# Minibinder mutations against a PAS domain-containing protein from Nisaea

Target sequence: MNSPDISIRDSLSSAGRDFLDYWLSLRAGRMMPDRAEFDPSNIKHLLPNIVIHELIAPDNIRLRLVGTAIVRHYGSESTGKNYLDFVEPDRRAKASKAIFLVRNHPAGMTVTLISSLDSGNLDFRQTVALPIGDERENRKFVYFCSTRQERSERSLTEPERLAVQNVMDRRFFDIGAGIPDFTD

Starting binder sequence: MSLREELEKLVKKMAKYKEFRRLAKQAKEALEYMDENDMSEEQADRTLAWLLRVLKKHVKKAKKKKKKR

Predicted starting complex, target first:
């Protein structure tokens, strides 16, 4: 009932659509599902592309889980660290505000990311972000499903640690509470 | 010269060299995404400036490696 305009669905990758559809199936008319309802066994094919953010404070967005397809960008030591440390300093406030709007408005968000890797390659990704609740412990989460925008071949023999990341395009979509007022 | 024109000129120059050909193609793909999507002028300019900075840094780094050899 609270998905009046999910027109963005057709613009998503296959994995992004599967993630959105699963999220919709869980929330059952509520604004968002609870973390306890999220069952990884139902989305095994998506798990490599999932990143979980815990929203602790405007300056502290903790990486709770980084999927295996993404961990090579952040490093295996990234779990528990602040996502904002990977964002260019002059863009951190905007990134934090956008992520908090996903959870608190709430709203869905698509982000097109372009990253510089230490190999000298660019990484081009589309990401879908959706809010997740935690009523038992009153924590706030945003789950991301991130996939490559595959248009060119690239060598996988070089290190691909993320050096710097840029939000190329960021758009909110309505999940039942309208679209927040946001200037990127 | 606009940021877009400056970036396109750099990408075209980089495409002439084997070591930069893939990076040039990736930058061109980013430009194509911007053309296919209705981005705000401010957001587009920010991305162009970012791309220019990144590409120039890689070209400068490669020149330093050649000088050391």
């Amino acid at each position: 009932m609270n998905s009046p305009d999910i027109s963005i669905r057709d613009s998503l990758s296959s994995a992004g659509r599967d993630f959105l559809d699963y999220w919709l199936s869980l929330r059952a008319g509520r604004m968002m599902p609870d973390r306890a309802e999220f069952d990884p066994s139902n989305i095994k094919h998506l798990l490599p592309n999932i990143v979980i953010h815990e929203l602790i404070a405007p300056d502290n967005i903790r990486l709770r889980l980084v999927g295996t397809a993404i961990v090579r960008h952040y490093g295996s030591e990234s779990t528990g660290k602040n996502y904002l440390d990977f964002v260019e300093p002059d863009r951190r406030a905007k990134a934090s505000k956008a992520i908090f709007l996903v959870r608190n408005h709430p709203a869905g968000m698509t982000v097109t990311l372009i990253s510089s890797l230490d190999s000298g390659n660019l990484d081009f990704r589309q990401t879908v972000a959706l809010p997740i609740g935690d009523e038992r412990e009153n924590r706030k989460f945003v789950y991301f499903c991130s996939t490559r925008q595959e248009r060119s071949e690239r060598s996988l023999t070089e290190p691909e640690r993320l050096a710097v990341q840029n939000v190329m395009d960021r758009r909110f979509f309505d999940i039942g509470a309208g679209i927040p007022d946001f200037t990127d | 010269m606009s940021l877009r024109e400056e970036l396109e000129k750099l990408v075209k120059k980089m495409a002439k060299y084997k070591e930069f050909r893939r990076l040039a193609k990736q930058a061109k793909e980013a430009l194509e995404y911007m053309d296919e999507n209705d981005m705000s002028e401010e957001q587009a300019d920010r991305t162009l400036a970012w791309l220019l900075r990144v590409l120039k840094k890689h070209v400068k780094k490669a020149k330093k490696k050649k000088k050391k050899r």

All structures here are computed, and each effect comes from a prediction of the interface, not from a measurement.

## Helix 2 of the binder

For this binder, Y33K is predicted to be binding-neutral. Y33 hydrogen-bonds to target T112 and D169 and rests against F124 and M168. Lysine keeps F124 and hydrogen-bonds to the target's Q149 backbone, while binder Q26 gains a hydrogen bond to target N121. These new contacts may offset the loss of the ring. Y33 stays.

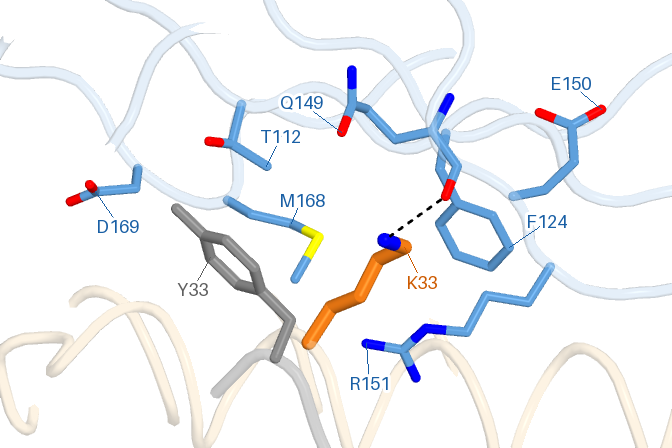
Y33K near target T112, F124, Q149 and D169, with the old side chain gray, the new one orange and target residues blue. In every panel, a dashed line is a polar contact in that particular model; the text follows the consensus of the predictions, so the two can differ.

With Q26R, predicted binding goes down. Q26 lies against target L122 and hydrogen-bonds to its backbone. Arginine stays beside L122 but bonds to target S152 instead, apparently a poor trade in this sequence, and the mutation is dropped.

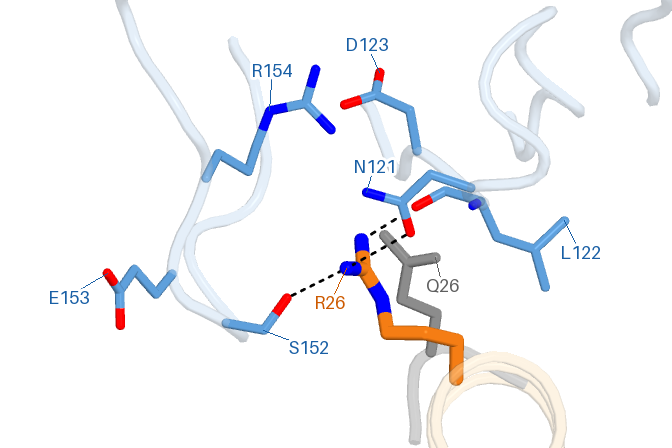
Q26R with target L122, S152 and R154.

Swapped into the parent sequence, K25M does not alter modelled binding. K25 only grazes target S152, and methionine finds no lasting partner, so the extra hydrophobicity seems to go unused. K25 is retained.

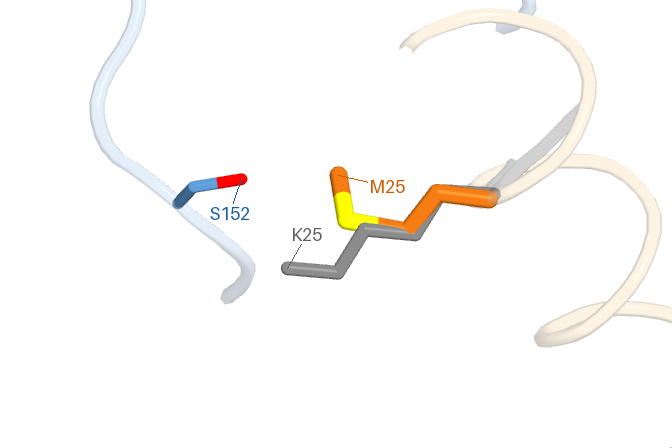
K25M beside target S152.

With E29R/T47I in place, the target is predicted to be engaged less well than by the parent sequence. E29 sits against target R151 and hydrogen-bonds to S152, whereas arginine forms a salt bridge with target E150. On helix 3, I47 touches target M168 as threonine does. Binder D38 also loses its backbone hydrogen bond to target R171. Either mutation could be responsible, and neither is kept.

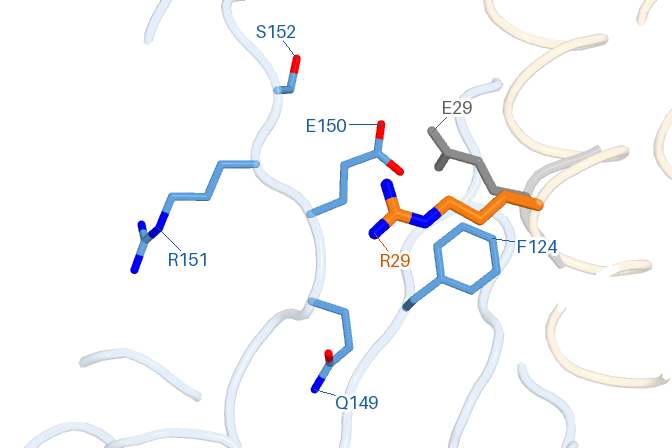
E29R near target E150, R151 and S152.

A charge reversal on helix 2, E36R, leaves predicted binding as it is. Neither side chain makes a persistent contact with the target, which probably explains the indifference. The parent sequence stands.

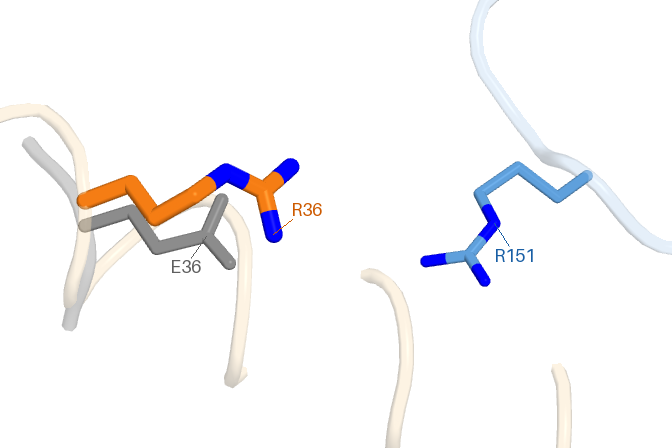
E36R and target R151.

## Helix 3 and the target's strands

The binder with Q43N/W50F should, by prediction, bind more avidly than the parent sequence. W50 spreads across target I114, S115, S116, L122 and V164 to N166, and hydrogen-bonds to E88. Phenylalanine gives up that bond but still covers I114, S115, S116, V164 and N166. The shorter N43 keeps Q43's hydrogen bond to target D184 and loses the one to the M168 backbone.

Elsewhere, binder L23 reaches target N121, E29 bonds to the target's R151 backbone, and M39 meets target D169. Smaller side chains may let the helices settle more closely, although this step cannot separate the mutations. Both enter the parent sequence.

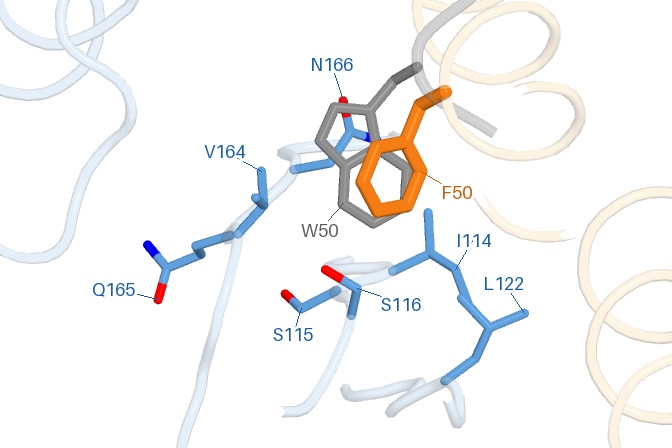
W50F against target I114, S115, S116, V164 and N166.

E42D is modelled as binding-neutral for this binder. E42 only brushes target R91, K94 and D184, and the shorter aspartate has no stable contact. Binder R22 also parts from target R154, with no evident net effect. E42 remains.

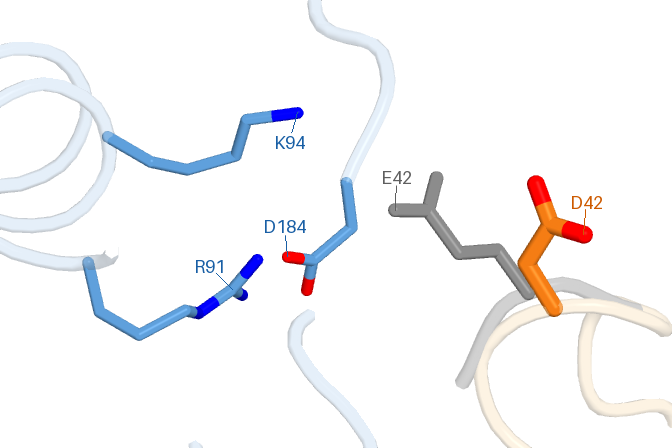
E42D near target R91, K94 and D184.

## Both helices and the connecting loop

Computed binding falls with Q26E/N37W. Glutamate keeps Q26's hydrogen bond to the target's L122 backbone and exchanges a bond to E150 for salt bridges with target R148 and R154. In the loop, N37 skims target D169 and R171, while tryptophan leans on S11 and R171. Binder E29 loses its bond to the target's R151 backbone, and binder R46 leaves target R91. The new contacts look attractive and do not readily explain the decline. The pair is discarded.

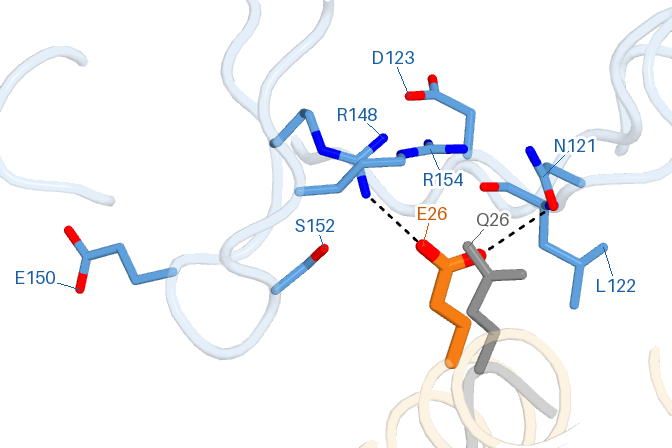
Q26E with target L122, R148, E150 and R154.

Introduced into the parent sequence, A30Q/L51M severely impairs predicted binding. A30 sits against target M168, whereas glutamine reaches F124 and hydrogen-bonds to Q149. Binder position 51 moves from target L122 to I114, and binder L23, K25 and E29 all lose contacts. A larger polar residue in this greasy patch may displace helix 2, though methionine could contribute too. Neither is carried forward.

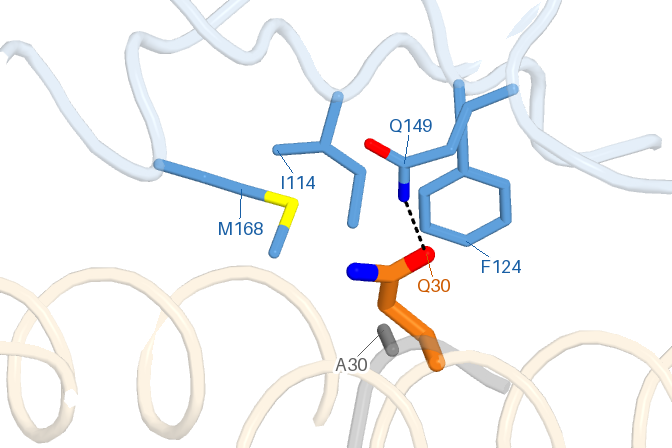
A30Q among target I114, F124, Q149 and M168.

With F50A in place, the modelled binder engages the target far worse than the parent sequence does. The ring covers target I114, S115, S116, V164 and N166, but alanine scarcely reaches N166. Binder R46 also loses a hydrogen bond to the target's V167 backbone. This single mutation suggests that a large hydrophobic side chain here anchors helix 3. F50 stays.

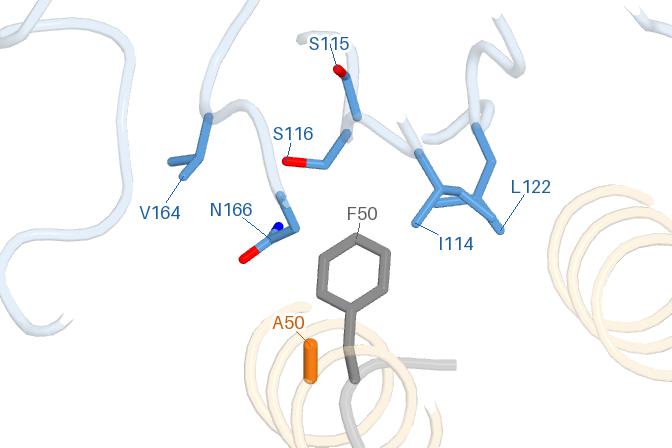
F50A facing target I114, S116, V164 and N166.

A double change on helix 2, E29R/A30E, greatly weakens predicted binding. E29 touches target F124 and E150 and bonds to the R151 backbone; arginine merely lies against the like-charged R151. E30 gains a salt bridge with R151 but puts a carboxylate among target I114, F124 and M168, where alanine touches M168. Stripping water from that charge is probably costly. Each position has now appeared in another unfavorable pair, but neither is tested alone, and both revert.

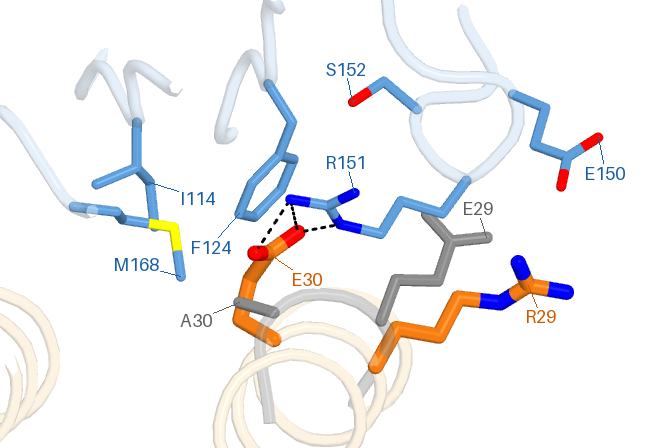
E29R/A30E with target I114, F124, R151 and M168.

## The rim of the interface

The binder with E42K is expected to bind about as avidly as the parent sequence. Glutamate's glancing contacts with target R91, K94 and D184 become a glancing contact with D184 alone. As with aspartate, the position seems too loosely engaged to matter, and E42 is kept.

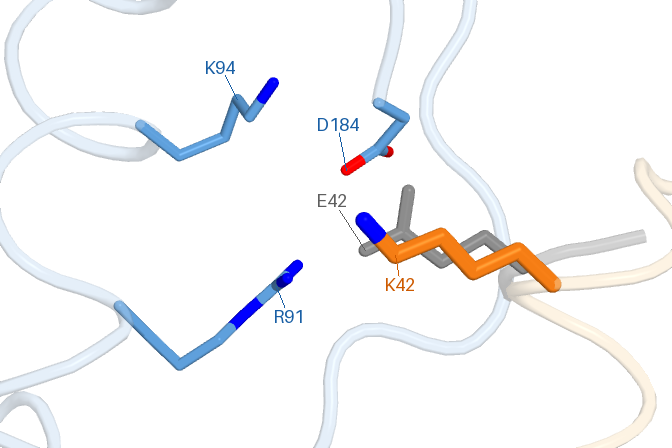
E42K near target R91, K94 and D184.

For this binder, R22K/D38E makes no appreciable difference to predicted binding. R22 bonds to the target's E153 backbone but sits near the positive R148 and R154, while lysine only grazes R154 and S155. Losing a bond and easing repulsion may cancel out. E38 preserves D38's backbone hydrogen bond to target R171. Neither mutation is adopted.

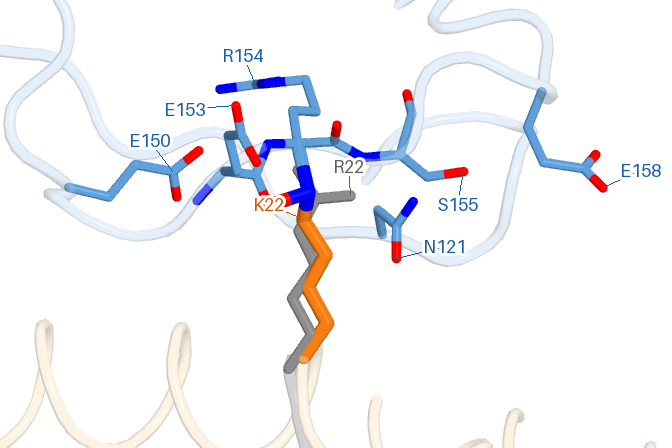
R22K with target E153, R154 and S155.

With H58E, predicted binding goes up. Both histidine and glutamate on helix 3 rest against target G120, and the only other difference is that binder R46 loses contact with target R91. The contacts offer no clear explanation for the gain. H58E joins the parent sequence.

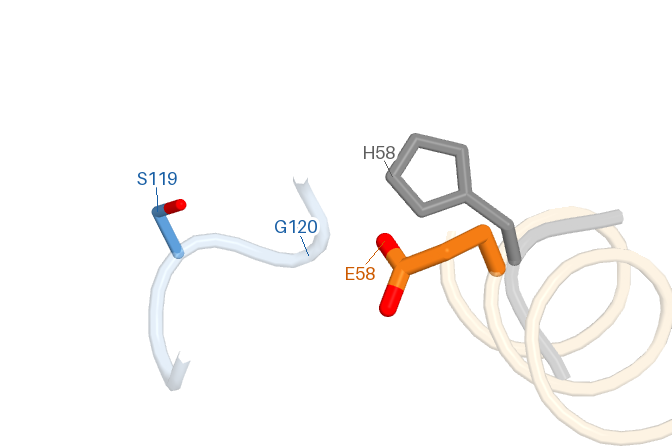
H58E beside target S119 and G120.

## The binder near target L122 and D169

Swapped into this parent sequence, Q26R/R69Q leaves modelled binding unchanged. Arginine at 26 loses the hydrogen bond to the target's L122 backbone, stays against L122 and E150, and turns the hydrogen bond with E150 into a salt bridge, which may compensate. The binder's terminal residue has no regular target contact as either arginine or glutamine. The pair is set aside.

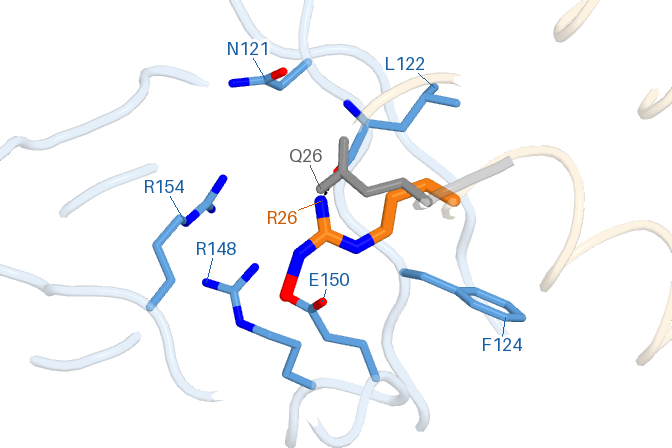
Q26R with target L122 and E150.

With M39L/E58Q in place, the target is predicted to be engaged as well as by the parent sequence. Leucine matches methionine's contacts with target M168 and D169, and glutamine still meets target G120, although binder M34 slips off M168. This hints that position 58 need not be negatively charged, with the caveat that two residues change together. Neither is retained.

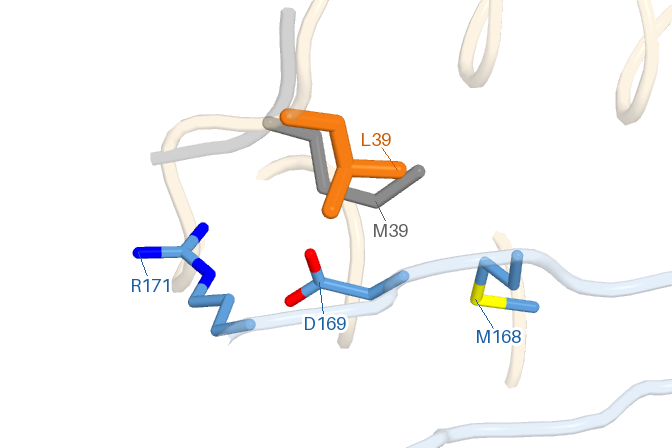
M39L near target M168, D169 and R171.

A paired change in helix 2 and the loop, Q26R/M39V, strengthens predicted binding. R26 touches only target L122, without glutamine's hydrogen bonds to the L122 backbone and E150. V39 keeps target D169 and releases M168. Meanwhile, binder A30 gains target I114 and binder F50 gains target L122, suggesting a snugger hydrophobic center. Q26R is unfavorable alone in the starting binder and neutral alongside R69Q, so its effect may depend on context; M39V is never tested alone. Both are kept.

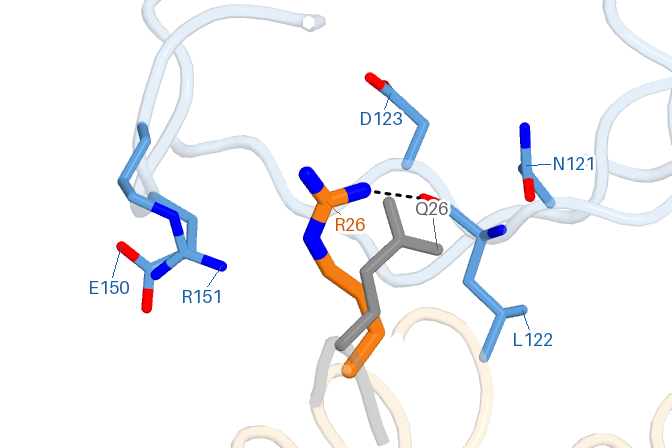
Q26R near target L122, E150 and R151.

## What the target asks of a binder

The best design carries Q26R/M39V/Q43N/W50F/H58E. Its interface is modelled with confidence, and it is predicted to bind far better than the starting binder.

Final binder sequence: MSLREELEKLVKKMAKYKEFRRLAKRAKEALEYMDENDVSEENADRTLAFLLRVLKKEVKKAKKKKKKR

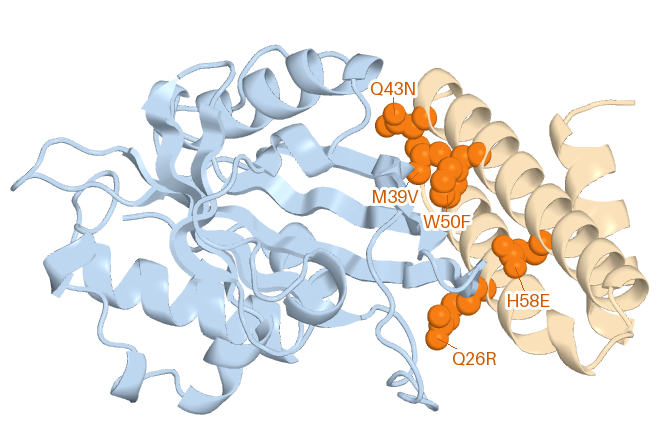
The final complex, with the target pale blue, the binder pale orange and side chains that differ from the start as orange spheres.

The predictions favor a binder that covers the hydrophobic side chains on the target's strands. The clearest need is a large hydrophobic residue at binder position 50, where phenylalanine spans target I114, L122 and V164. Around it, binder L23, R26, L51 and V54 cover target L122, while A30, Y33, M34 and T47 surround target M168. Position 30 appears best left small and nonpolar.

At the polar border, the favored design has Y33 hydrogen-bonding to target T112 and D169, though lysine is tolerated there, and a backbone bond from D38 to target R171. It pairs N43 with target D184, V39 with target D169 and E58 with target G120. The gains at binder positions 26, 39, 43 and 50 come only from paired mutations, while glutamate is favored over histidine at 58 on its own. Binder positions 25, 36 and 42 accept the substitutions tried.

The predictions argue firmly against shrinking F50 to alanine and, on the evidence of pairs, against larger polar residues at 30 or arginine at 29. Added salt bridges are no reliable route to better predicted binding, since none of the steps that introduce one improves the design.